# Nanobody mutations at a helical site on a HAD family hydrolase

The target was a HAD family hydrolase from Pseudomonadota: MSAKASVFERPFGAFLFDMDGTVLNSIAAAERIWSAWAVRHGVDVEAFLPTIHGARAIDTITRLNLPGVDAEQQAAFITAAEIDDVDGIVEIPAAMAFLSNLPPNRWAMVTSAPRDLALRRMAAAGIPEPAVMITAEDVKAGKPDPAGYLLAAQRLGVAPGDCLIFEDAAVGIQAAEAAGAELMIITTTHQHPLETAHATLASYDAISVSVDSDGLLRLTRN

The starting binder was a nanobody: EVQLVESGGGLVQPGGSLTLSCAASGSFSSIDVMAWYRQAPGKKRELVAGIESNGKTFYMDSVKGRFTISRDNAKNSVYLQMNSLRAEDTAVYYCTAVVWSAVTGKVLQYWGQGTLVTVSS

Structure prediction before any mutation:
């Protein structure tokens, strides 16, 4: 059974969601802040902006290896600026309704954002707060390391192979693959078609969820 | 689309002053930063000064105290007041802006065509 077909042909114990680009669209808000930061630090904006998505701010800054830059201080600066600028942040189509229909103990959020930023963005987009939320502070290694997804599965009491992960960014997709979970790639914010063997979705109103007689989650196409 | 139109370059003697201006026009929701870069012959393009939408400014070390950047948000314009000019300030000066469109959802960087500043006795 191919990965695309299997998400509609099997049940899952839990759903794990990335935040930015997956349940809410924060792409432009993040790019406004990071592009201004890049200009200030003499970083090539066009080459840099594609590399920011899905990663923790501290990992992004550390990777640049800029002379004389305190990565922890600059990550804190970025986070503060992002908390103050939520213009244009909205839900991914139908995400709030989809999440609100899930059993509260069967889904989690796994984000590279720090907790305060995640909460601020979720409030701006009207996304309900999950019972389990894994943020930048909860892991030693960020995406593409699977640690965040593995921790979320553990807290929900579900094996990673019984989880469906919703993701939009390359580093998050890599994290989900390393965790051994099935994937639904959210393509709403992608500017170019993605070639992938994984299932894809542009809007949550194209799918429905039900709970089967064993208490497991099942997706159907609408 | 966005256009940046620069003006104010020219020939000036050492110790003199010039004001560069750059106006942004076109369709956009915000301009998140405007900045000036310069490129001297045989050298890499380098950041000179910038100003964020909140009014915060930043400057390269060699121009601090001599150059002042300012912004008129109503006119979508940035100005670089250059005082106490030196021969090493001779370069083509480029305006750049980072622009967001809520309609297209894109954040893009635009550049002007450049304006030549020559400082010579």

The site centred on the target's helical stretch from A28 to R40. Binder D32 in CDR1 formed a salt bridge with target R32, and binder V33 rested on target A36 and V39. In CDR2, F58 lay against target V39 and R40. From CDR3, V98 met target S35, W100 target A28, R32, D87 and G88, V107 target A28 and E31, and Q109 target V45.

Numbering runs sequentially along each chain and follows no antibody scheme. Every structure and outcome here was computed, and none was measured. Each design was compared with its parent, the best design up to that point.

## 1. V98Y and Q109Y

Computed binding fell sharply with V98Y and Q109Y. The original residues had contacted target S35 and V45, but the variant could not be placed reliably. The two rings may have been too bulky there.

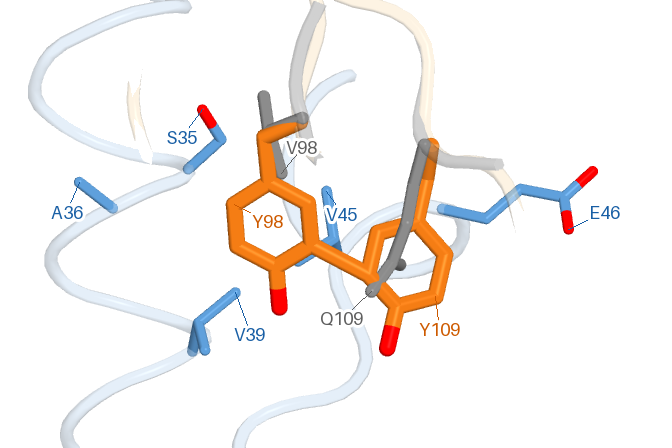
Q109Y and V98Y laid onto the parent's pose near target S35, A36, V39, V45 and E46, with old side chains gray, new ones orange and target residues blue. Each close-up shows one of several predicted models, with close polar atoms joined by dashes; a bond that most other predictions lack is treated as absent in the text.

## 2. F58Y and V107T

The design with F58Y and V107T was predicted to bind far worse. Each mutation put a hydroxyl on a nonpolar contact residue, which may have made burial costly, though no dependable pose was available to check this.

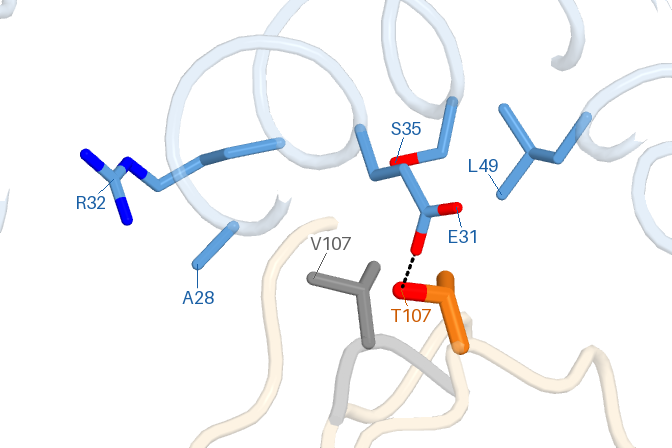
V107T with target A28, E31, R32, S35 and L49.

## 3. F58I and V98T

F58I with V98T also sent computed binding far down. The ring over target V39 and R40 was removed, and the side chain at target S35 became polar. The pose was uncertain, and neither mutation could be blamed alone.

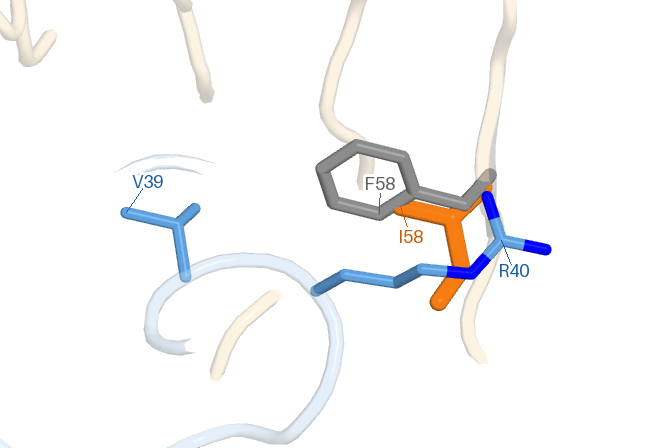
F58I laid onto the parent's pose beside target V39 and R40.

## 4. S30G and E52K

S30G and E52K made predicted binding much worse. The old residues had only grazed target R32 and R40, and the variant had no trustworthy placement, so contacts did not explain the loss.

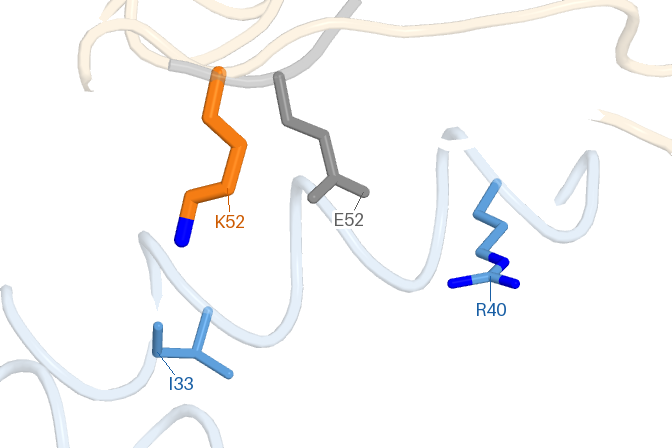
E52K with target I33 and R40.

## 5. D32S and V98Y

With D32S and V98Y, computed binding dropped steeply, leaving the starting design as parent. Serine could not keep the salt bridge to target R32, and no clear pose emerged. V98Y had now appeared in two large losses, though never alone.

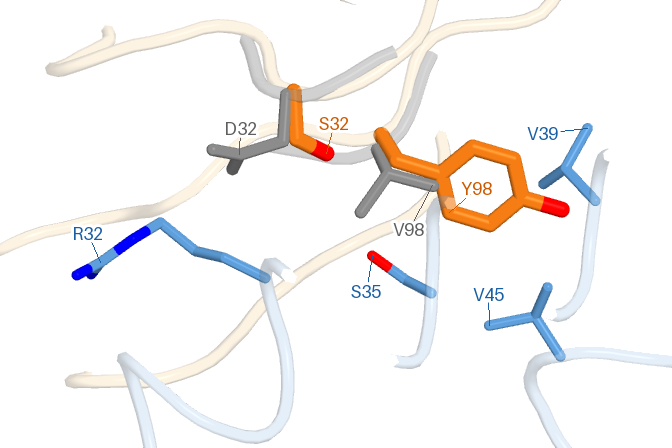
V98Y and D32S with target R32, S35, V39 and V45.

## 6. S30Q and D32I

Computed binding went up with S30Q and D32I, and this design became the parent. Binder I32 leaned on target R32 without the salt bridge, while position 30 stayed marginal. Binder Y37 gained a hydrogen bond to the backbone of target V39, and binder V107 reached target L49. In exchange, binder V98 left target S35, and W100 left target D87 and G88. The salt bridge thus appeared dispensable.

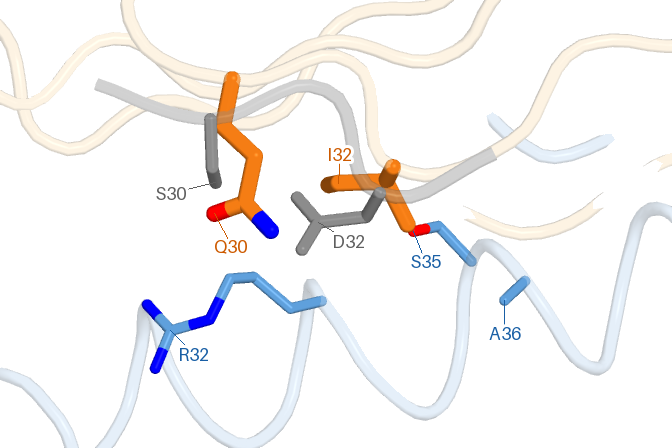
D32I and S30Q with target R32, S35 and A36.

## 7. I32F and L108Y

The design with I32F and L108Y was predicted to bind far better, and both were carried forward. Binder F32 spanned target E31, R32 and S35, where isoleucine had covered only R32. Binder Y108 brushed target E46, to which binder Q109 gained a backbone hydrogen bond. A flat ring can lie along the carbon stems of charged side chains, so F32 seemed the likelier contributor, although it was not tested alone.

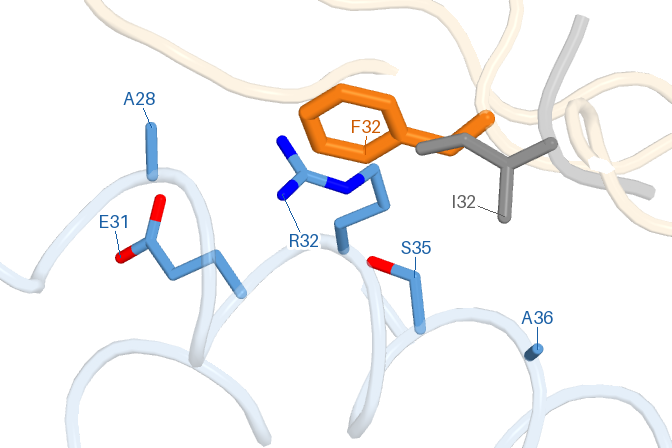
I32F with target A28, E31, R32, S35 and A36.

## 8. F32I and K106P

Combining the reversion F32I with K106P cut computed binding heavily. Binder I32 kept only target R32, while P106 skimmed target E31 and Q191 instead of H192. Binder Y37 lost its hydrogen bond, and V33 and V98 came away from target A36 and V45. Both the missing ring and a proline-constrained CDR3 could have contributed.

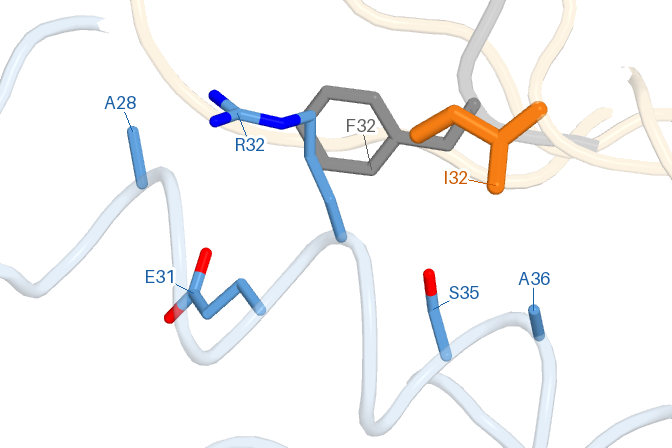
F32I with target A28, E31, R32, S35 and A36.

## 9. F58Q and V98H

Predicted binding was far worse after F58Q and V98H. Polar groups replaced hydrophobic ones that had met target V39, R40 and V45, probably a poor match for those valines. The variant's position remained unresolved.

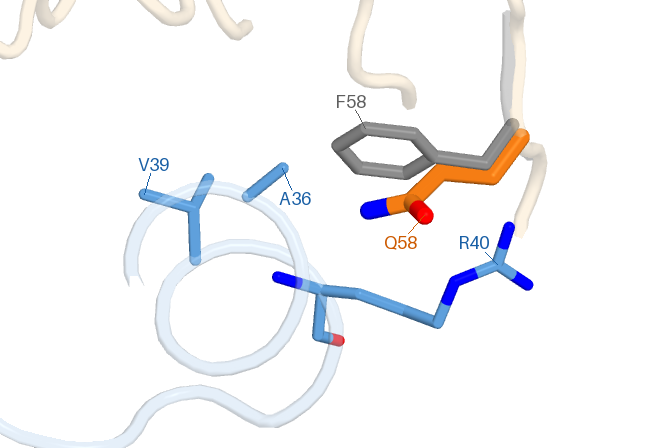
F58Q laid onto the parent's pose beside target A36, V39 and R40.

## 10. Q30S and E52Q

Q30S and E52Q left computed binding about level, so the parent was kept. Binder position 30 gave up a faint contact with target R32, and Q52 sat on target A36 as glutamate had. Neither the glutamine at 30 nor the charge at 52 seemed essential.

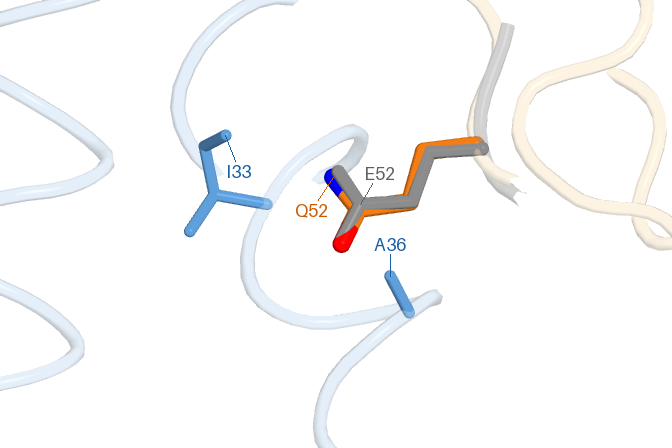
E52Q with target I33 and A36.

## 11. V33Q and G105Q

V33Q and G105Q brought a large fall in computed binding. Binder Q33 held target A36 but lost V39, and binder V98 left target V45. Binder Q105 made only glancing contacts, while F32 and W100 reached target A28 and I27. These additions apparently could not replace the packing against the target's valines.

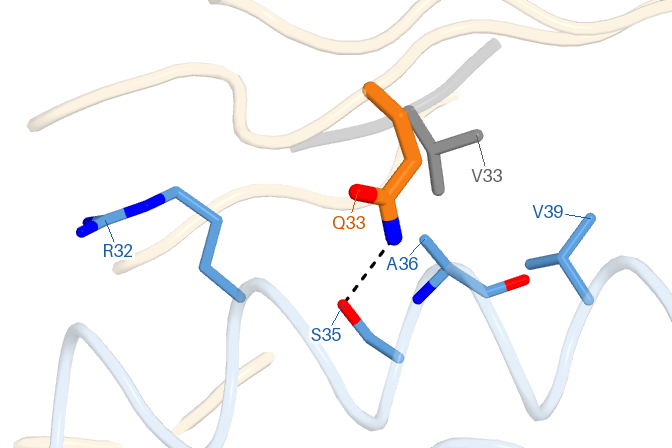
V33Q with target R32, S35, A36 and V39.

## 12. F32Q and K106F

Carrying F32Q and K106F, the nanobody was predicted to bind far worse. Binder Q32 lost target E31 and S35, although F106 settled on target Q191, and W100 and V107 on target R32. Binder E52 and V98 parted from target A36 and V45, and binder Q109 lost its backbone hydrogen bond, suggesting a shift across the interface.

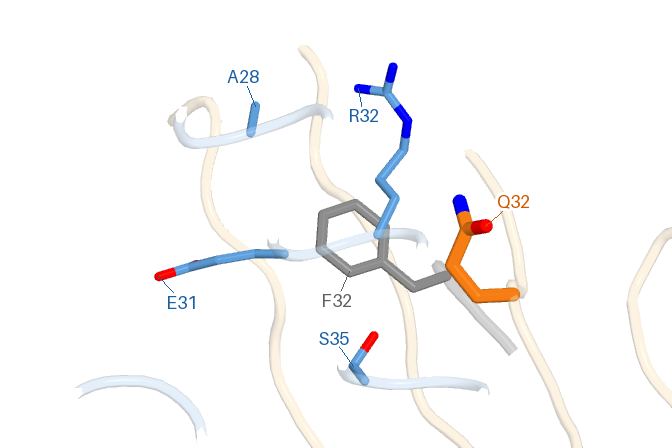
F32Q with target A28, E31, R32 and S35.

## 13. F32M and T57R

Computed binding went far down with F32M and T57R. Binder M32 retained only target R32, and position 57 made no lasting contact before or after. The changes elsewhere matched design 12, suggesting that even a flexible hydrophobic chain could not stand in for the ring.

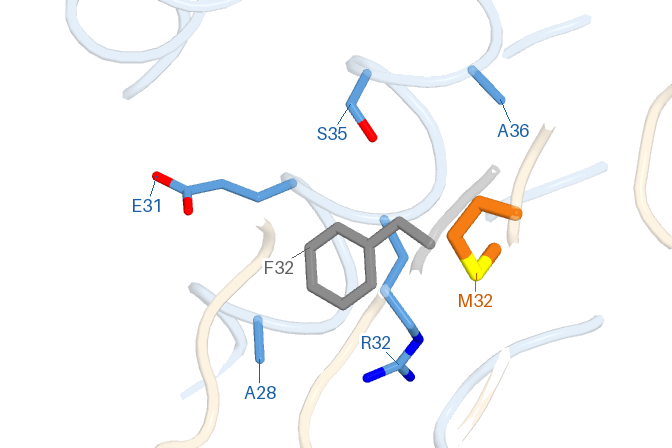
F32M with target A28, E31, R32, S35 and A36.

## 14. Q30E and F58D

Q30E and F58D lowered computed binding. Binder D58 formed a salt bridge with target R40 but lost target V39, while binder E30 stayed peripheral. Binder V33 and Y108 added packing against target S35 and E46. Covering the valine may have been worth more than pairing the charges.

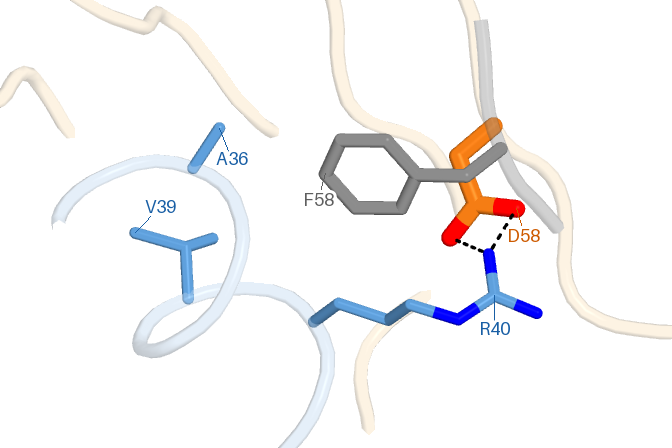
F58D with target A36, V39 and R40.

## 15. K56E and Y108H

The K56E and Y108H design was predicted to bind worse. Binder position 56 lost a fleeting contact with target D84, and H108 brushed target E46 as tyrosine had. Repulsion between binder E56 and target D84 was possible, but such light contacts explained little.

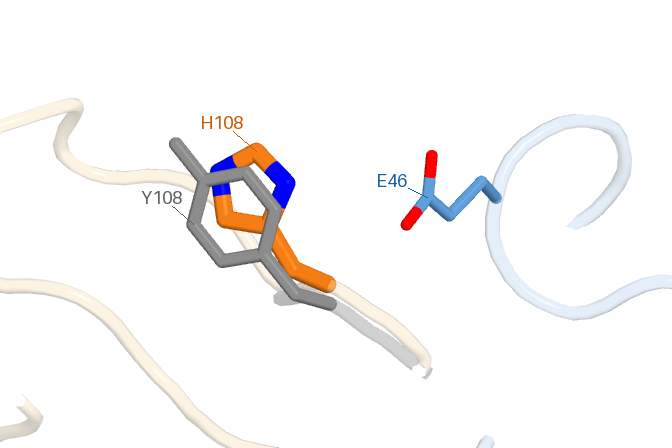
Y108H with target E46.

## 16. F32D and K106Q

F32D and K106Q drove computed binding sharply down. Binder D32 hardly reached target R32 and S35 and formed no salt bridge. New packing of binder Q106 on target Q191 apparently did not compensate.

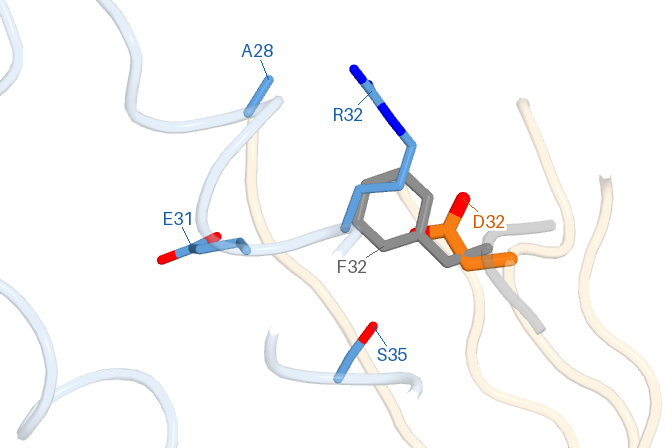
F32D with target A28, E31, R32 and S35.

## The final design and what the target favored

Design 7, carrying S30Q, D32F and L108Y, was the best overall and was predicted to bind far better than the start, with a confidently modelled interface.

Its sequence was: EVQLVESGGGLVQPGGSLTLSCAASGSFSQIFVMAWYRQAPGKKRELVAGIESNGKTFYMDSVKGRFTISRDNAKNSVYLQMNSLRAEDTAVYYCTAVVWSAVTGKVYQYWGQGTLVTVSS

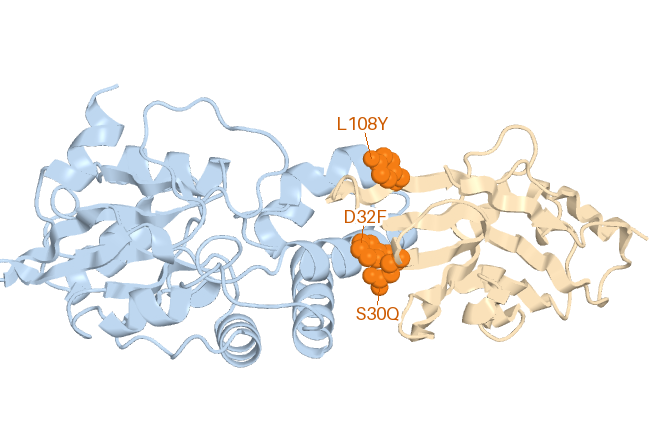
The whole final complex, with the target pale blue, the binder pale orange and side chains that differ from the start as orange spheres.

The predictions favored phenylalanine at binder position 32, lying across target E31, R32 and S35. Designs with isoleucine, methionine, glutamine or aspartate there all fared far worse, though each also differed elsewhere.

They also favored hydrophobic cover for the target's small nonpolar residues: binder V33 on target A36 and V39, F58 on target V39 beside R40, and a compact V98 on target V45. Around these, binder L47 met target R40, V107 met target E31 and L49, and Y37 and Q109 made hydrogen bonds involving backbone at target V39 and E46. Binder positions 30 and 52 tolerated modest polar swaps, while the contribution of Y108 remained unsettled.

The predictions argued against giving up the ring at binder position 32 and, on the evidence of paired mutations, against polar replacements at 33, 58 and 98. Neither a salt bridge to target R32 or R40 nor extra contact near target Q191 made up for lost hydrophobic packing.